Designing a minibinder against Variovorax Hcp

Our target is the type VI secretion system secreted protein Hcp, from an unclassified Variovorax.

Here is the target sequence: MAASDFYVKPKGVEGESGKENHEKEIEITSWTWAVSNHSSAQSGGGSGSGKAEPADLTFTAHYGKQSPNLAQRCASGTHLDELKLTGRKAGGKQEDYIIITLEHVFITSVQVSGIQNGEVSESVSCSYKKIKFEYKVQDSTGKLSAGPEFKWDTEKGKAEN

And here is the starting minibinder: SVREQEKETLEAIKGRARTRKAFLDAFAAKGNLSGGEQQEQASLQEQYDRSVAYIEKLERLLAQ

Predicted structure:
Amino acid sequence: MAASDFYVKPKGVEGESGKENHEKEIEITSWTWAVSNHSSAQSGGGSGSGKAEPADLTFTAHYGKQSPNLAQRCASGTHLDELKLTGRKAGGKQEDYIIITLEHVFITSVQVSGIQNGEVSESVSCSYKKIKFEYKVQDSTGKLSAGPEFKWDTEKGKAEN
Amino acid sequence: SVREQEKETLEAIKGRARTRKAFLDAFAAKGNLSGGEQQEQASLQEQYDRSVAYIEKLERLLAQ
Repeated sequence: MAASDFYVKPKGVEGESGKENHEKEIEITSWTWAVSNHSSAQSGGGSGSGKAEPADLTFTAHYGKQSPNLAQRCASGTHLDELKLTGRKAGGKQEDYIIITLEHVFITSVQVSGIQNGEVSESVSCSYKKIKFEYKVQDSTGKLSAGPEFKWDTEKGKAEN
Repeated sequence: SVREQEKETLEAIKGRARTRKAFLDAFAAKGNLSGGEQQEQASLQEQYDRSVAYIEKLERLLAQ
């Protein structure tokens, strides 16, 4: 049984979720994000070395109501003001414990795949000007409270707290 | 305006591309990369290539 459900809500783009508190969001099947300093490549004294490089956020989903809109955004180069990715634990209280917010988002890639006797799926890559990660800590009663956060502004090349 | 926002987007992704290129150049200068470093380089190359393609697309759109 899955431990978490994940959703993506691009501003101005509707998905097909009917789940409570995530209506009309995109139900996603996977996502990935990374940040690297690449310090091993910079030994030996390159200028400007040591800056962190946050990766694009990539997610996969079943093809749906959102898919033509995301493809159009990718093709036209128009940005989204915001894209929010959330994760909630299955069971009990279904509150979000992972919240990732991207600001000034551009869809850099949309890849659609279909297979015979299978579902049509898509993979979407998002680049952005700012990213924020929030994690909510669950106490012994199951209630979530504010926890650590990470913010990064790609134009400044540093974390914002 | 929309055009001003797209110019801001272009500058942001150009900045990201410059940083990615700098790291790729550092990997190339180091050489003799470990398996983990090679995978990191390949991922970074893919992201850089996407950035360049998107920059070219935005530049064409803004030239209209």

All structures and effects described here come from computation, and none from experiment.

We begin with the binder mutations E6S+R16K, both in helix 1, and this mutant ranks far higher than the start. E6 only grazes the target's G77 to H79 loop, whereas the small S6 hydrogen-bonds to the backbone of target S76. K16 gives up arginine's salt bridge with target E53 and bonds to the backbone of target Y128. Perhaps serine lets the helix sit closer, but we cannot separate the mutations. This becomes the running best.

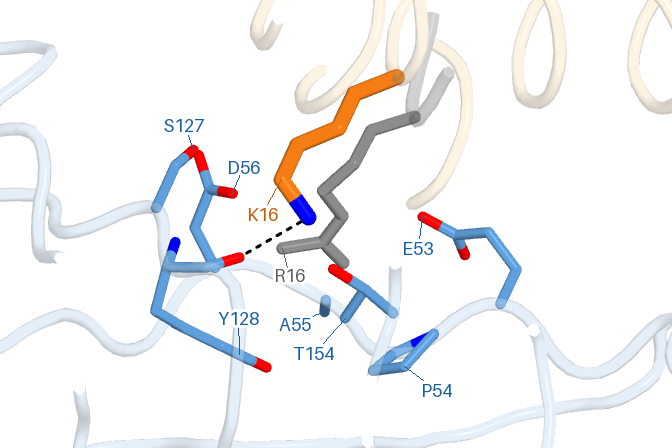
R16K is shown with the old side chain in gray, the new one in orange, and target residues including E53, S127 and Y128 in blue. The close-ups each come from a single predicted structure, whose polar contacts are dashed; the discussion ignores those that don't recur across predictions.

On that background, S6A+A12F+K57H ranks higher. A6 loses the serine's hydrogen bond. Where A12 touches only target F106, the ring of F12 also lies against Y128 and K129, plausibly burying more surface. In helix 2, H57 packs against target A75 and bonds to its backbone, where lysine had no lasting contact. We carry all three mutations forward.

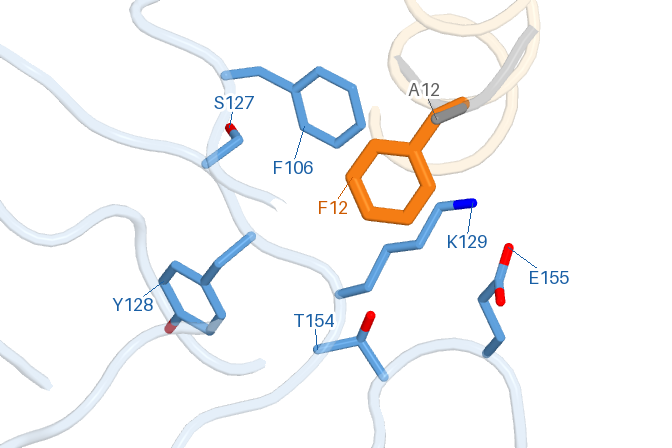
A12F is shown beside target F106, Y128 and K129.

With A6T+L58F, we expect a much weaker binder than the running best. T6 bonds to the backbone of target S76, and F58 covers target A75, S76 and G77, where leucine only brushed G77. However, binder Y54 loses its bond to the backbone of target C74, and binder Q5 its packing against target H79. Extra bulk here may displace useful neighbours.

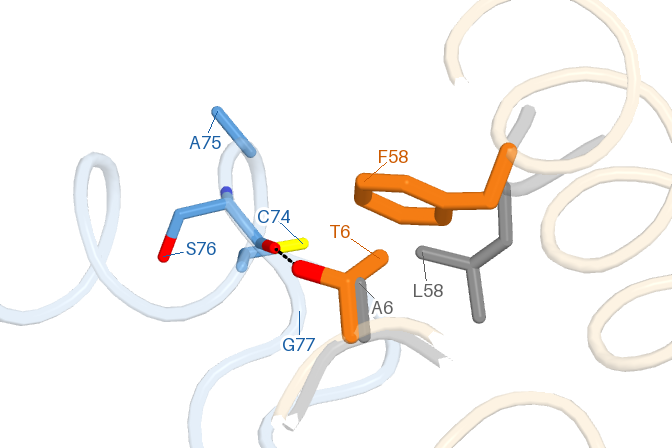
L58F and A6T appear with target C74, A75, S76 and G77.

Next comes F12Y+A26S+R50Y, which ranks far lower. Y12 keeps the ring's packing and adds hydrogen bonds to target Y128 and T154, while S26 touches target A41 as alanine did. In helix 2, Y50 trades a salt bridge with target D56 and contacts with target S109 and S125 for a bond to target Q111. The lost charge pair is a likely cost, though the added hydroxyl on Y12 could matter too.

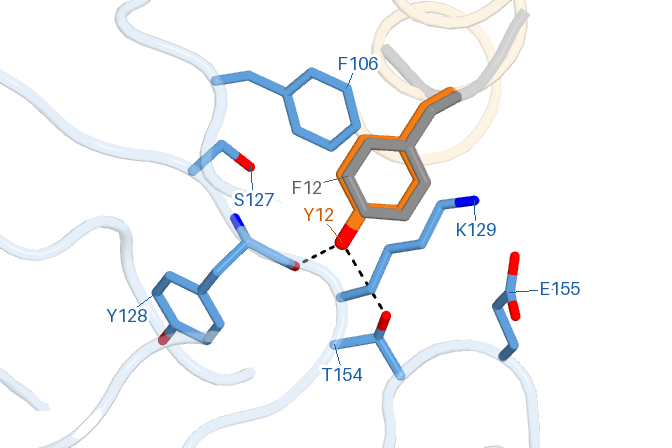
F12Y is drawn with target F106, Y128, K129 and T154.

The mutant E8A+F12M+L61F ranks lower than the running best. Alanine cannot replace E8's hydrogen bond to target H104 or its salt bridge with target K129. The flexible M12 still reaches target F106 and K129, but exchanges Y128 for H104. F61 rests on target S76 just as leucine did, so the contacts point toward the helix 1 mutations.

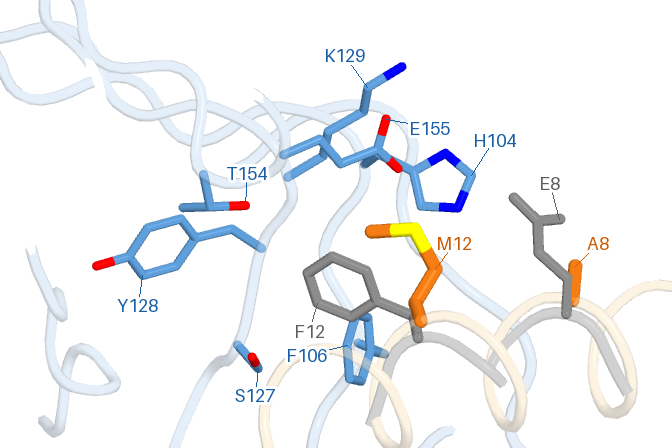
F12M and E8A are shown near target H104, F106, Y128 and K129.

For E8L+F12D+K30Q+L58A, the prediction is a much weaker binder. No reliable placement on the target emerges, so we have no new contacts to read. We can only infer that removing E8's charge and putting a carboxylate where F12's ring lay suit the patch around target F106 and K129 poorly.

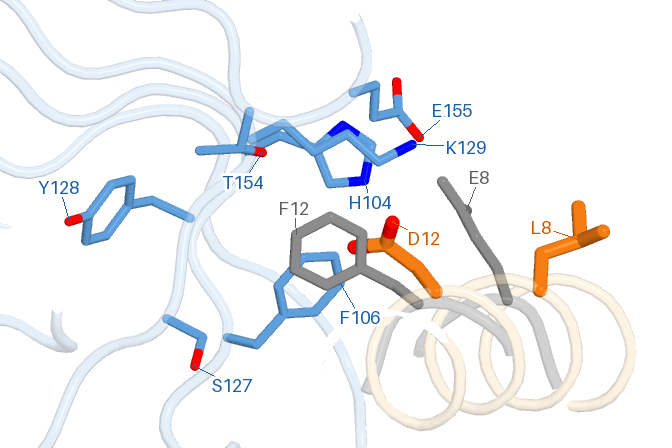
F12D and E8L are laid onto the earlier design's pose, beside target H104, F106 and K129.

When we make E8Y+K30Y+L44H, the design ranks far lower. Y8 lies against target H79 and F106, giving up glutamate's polar contacts, and binder Q5 loses its hold on H79, possibly displaced by the ring. Y30 gains a backbone bond to target S40, and H44 moves from leucine's contact with target H38 to S36 and E53. Those gains apparently do not compensate.

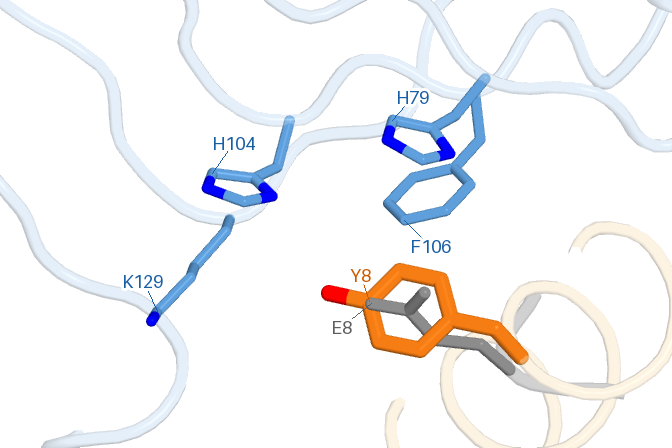
E8Y appears among target H79, H104, F106 and K129.

Turning to helix 2, E37S+L44R is expected to be a weaker binder. S37 drops a marginal contact with target S40. R44 leaves target H38 and hydrogen-bonds to target S36 and the E53 backbone, while binder K16 loses its bond to the backbone of target P54. A long side chain here may disturb the binder residues already gathered around E53.

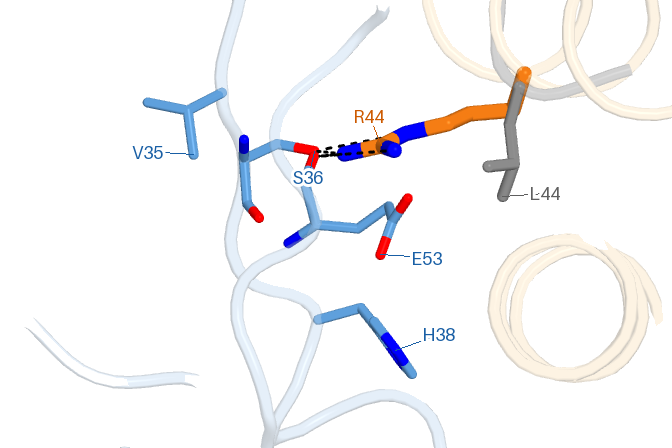
L44R is shown with target S36, H38 and E53.

The combination T19V+K30R+Q47R+Y54E ranks far lower. Y54 packs against target C74 and T108 and bonds to the backbones of C74 and I107, whereas E54 hardly reaches that site. R47 exchanges glutamine's bond to the target D56 backbone for a salt bridge with target E53, and binder R50 loses its bridge to D56. V19 sheds a faint contact, and R30 gains a backbone bond to target S40. Vacating the tyrosine's site is a plausible cause.

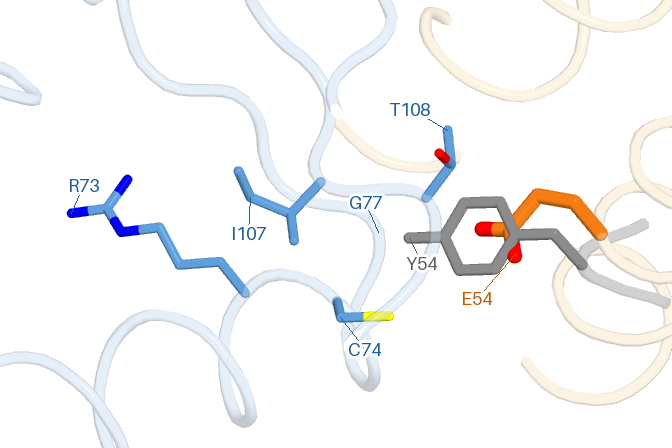
Y54E is drawn beside target C74, I107 and T108.

Now take Q47K+Y54F, predicted to be a much weaker binder. F54 keeps the packing against target C74 and T108, but without a hydroxyl it cannot make the backbone hydrogen bonds. K47 likewise loses the bond to the target D56 backbone and only skims A55. This suggests that bonding to the target's main chain matters, although either mutation could dominate.

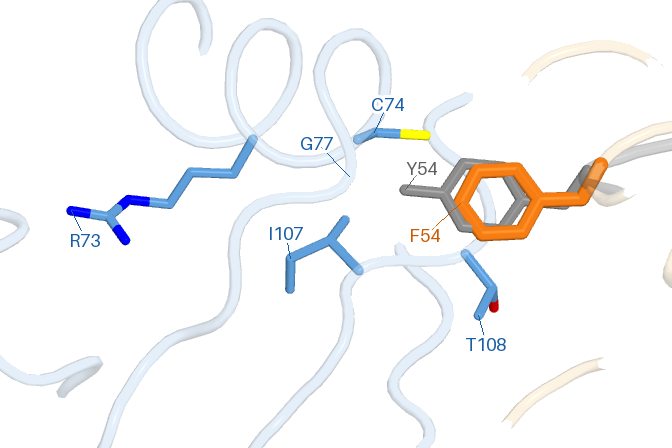
Y54F is shown against target C74, I107 and T108.

K16R+R20S+E40D+L44Y ranks lower than the running best. R20 forms salt bridges with target E53 and D56, while the short S20 has no stable partner. R16 now reaches both acids, D40 adds contact with target H38, and Y44 leaves H38 to bond to the E53 backbone. It may be that R16 only partly covers for the missing R20.

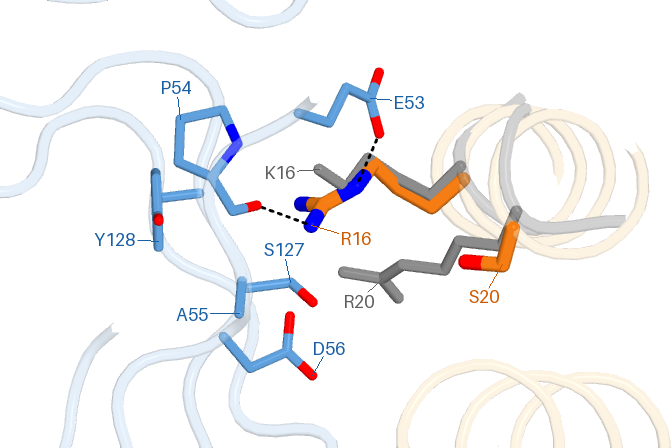
K16R and R20S appear with target E53, P54 and D56.

With K16R+F27Y+L44V+Q47N, we expect a stronger binder. R16 keeps lysine's contacts with target E53 and P54, Y27 stays on target H38, and the shorter N47 preserves glutamine's contacts with target A55 and the D56 backbone. V44 shifts from target H38 to E53. Nearby, binder T19 gains a bond to E53 and binder R20 one to the P54 backbone, suggesting a closer fit that we cannot assign to any single mutation. This is our new running best.

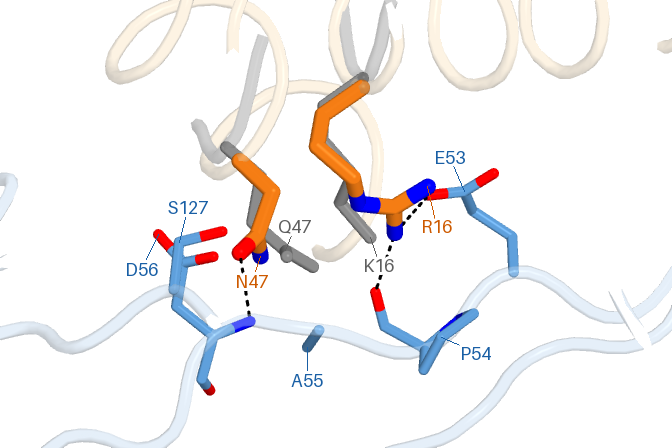
Q47N and K16R are drawn with target E53, P54, A55 and D56.

From there, Q5H+R50V ranks lower. Q5 packs against target T78 and H79 and hydrogen-bonds to H79, but H5 merely grazes target G77. V50 retains packing on target T108 and loses arginine's reach to D56, S109 and S125. Each mutation removes polar contacts, so both may contribute.

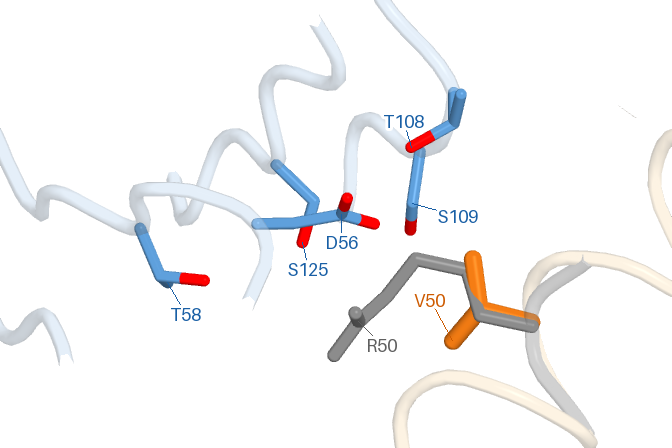
R50V is shown near target D56, T108, S109 and S125.

The pair R16L+R20Y is expected to give a much weaker binder, and its position on the target cannot be modelled with confidence. In the running best, both arginines pair with target E53 and bond to the P54 backbone, and R20 also pairs with target D56. Uncharged replacements presumably leave this acidic patch poorly matched.

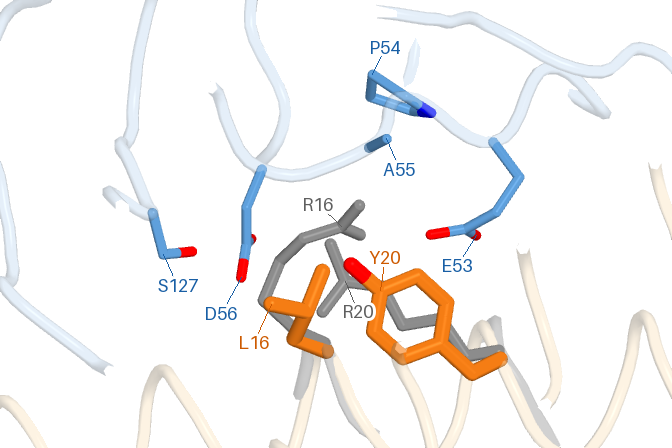
R20Y and R16L are laid onto the earlier design's pose, near target E53, P54 and D56.

R16V+A26R+Y27R+V44I ranks far lower, again without a trustworthy bound structure. Valine cannot make R16's salt bridge with target E53, arginines replace the residues resting on target H38, and I44 enlarges the side chain beside E53. Any of these could interfere, and we have no contacts to decide among them.

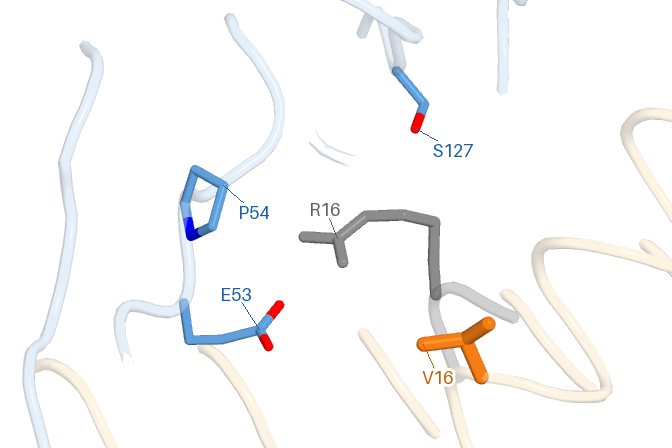
R16V is placed on the earlier design's pose, with target E53, P54 and S127.

For E8K+R20P+L58F, we expect a much weaker binder, and its placement is uncertain. Chemistry offers some possible reasons. K8 puts a positive charge where glutamate paired with target K129. P20 removes the salt bridges to target E53 and D56 and may kink helix 1, while F58 adds bulk near target G77.

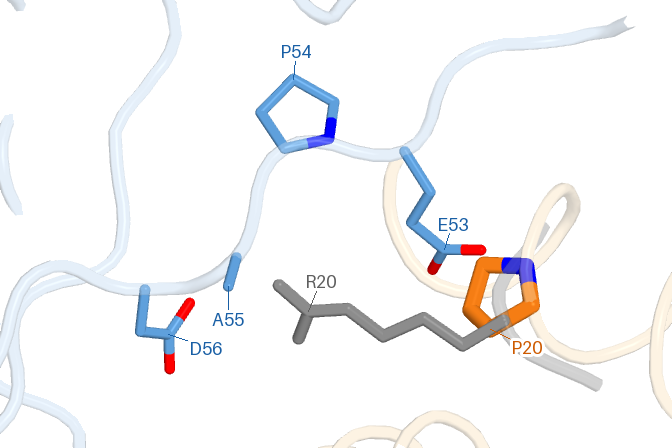
R20P appears beside target E53, P54, A55 and D56.

The mutant N47L+Y54L ranks far lower than the running best. L47 still packs against target A55, and L54 against target T108, but their side chains cannot hydrogen-bond. The links to the backbones of target D56, C74 and I107 disappear, suggesting again that nonpolar packing alone is not enough along this part of helix 2.

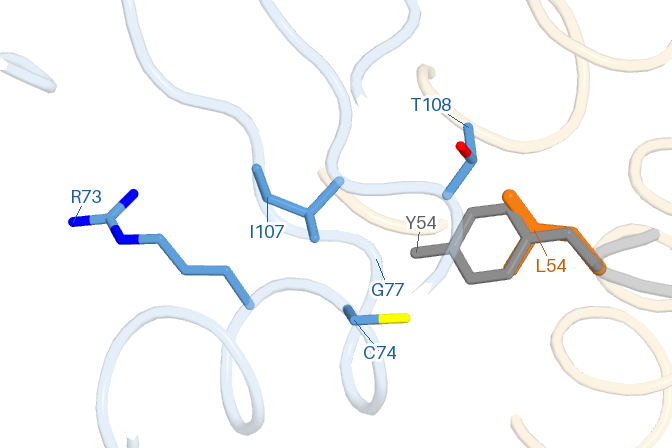
Y54L is drawn with target C74, I107 and T108.

So the best design overall is the one reached with K16R+F27Y+L44V+Q47N. Relative to the start it carries E6A+A12F+F27Y+L44V+Q47N+K57H, with position 16 back at arginine. It ranks far higher than the start, and its interface is predicted with confidence.

Here is its sequence: SVREQAKETLEFIKGRARTRKAFLDAYAAKGNLSGGEQQEQASVQENYDRSVAYIEHLERLLAQ

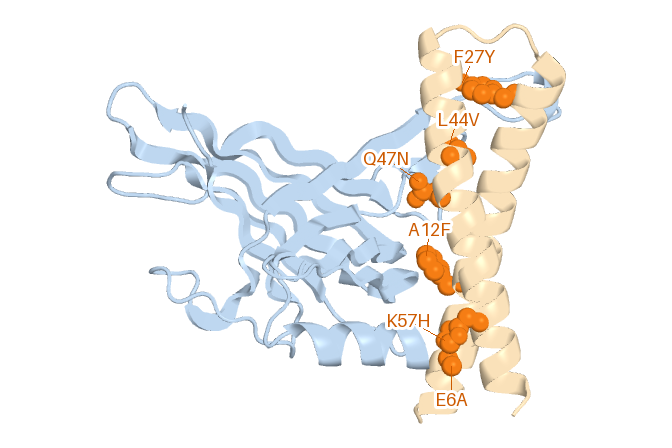
The whole final complex is shown with the target in pale blue, the binder in pale orange, and side chains that differ from the start as orange spheres.

What, then, does this target want? Since the mutations always come in groups, our reading of each position is an inference. On binder helix 1, the predictions favor positive charges at 16 and 20, facing target E53 and D56, with either lysine or arginine serving at 16. They favor phenylalanine at 12 against target F106, Y128 and K129, glutamate at 8 for target H104 and K129, and glutamine at 5 for target H79.

On helix 2, they favor side chains that hydrogen-bond to the target's backbone: an amide at 47 for D56, tyrosine at 54 for C74 and I107, and histidine at 57 for A75. Arginine at 50 supplies a further charge partner for target D56. Around these positions, the higher-ranking designs have a small residue at 6 and leucine or valine at 44.

The predictions disfavor removing those charge pairs, losing the amide at 47 or the tyrosine at 54, and placing rings at 44 or 58. They also caution us against judging a mutation by its new contacts alone, since several mutants gain a hydrogen bond in one place, lose an established one elsewhere, and rank lower.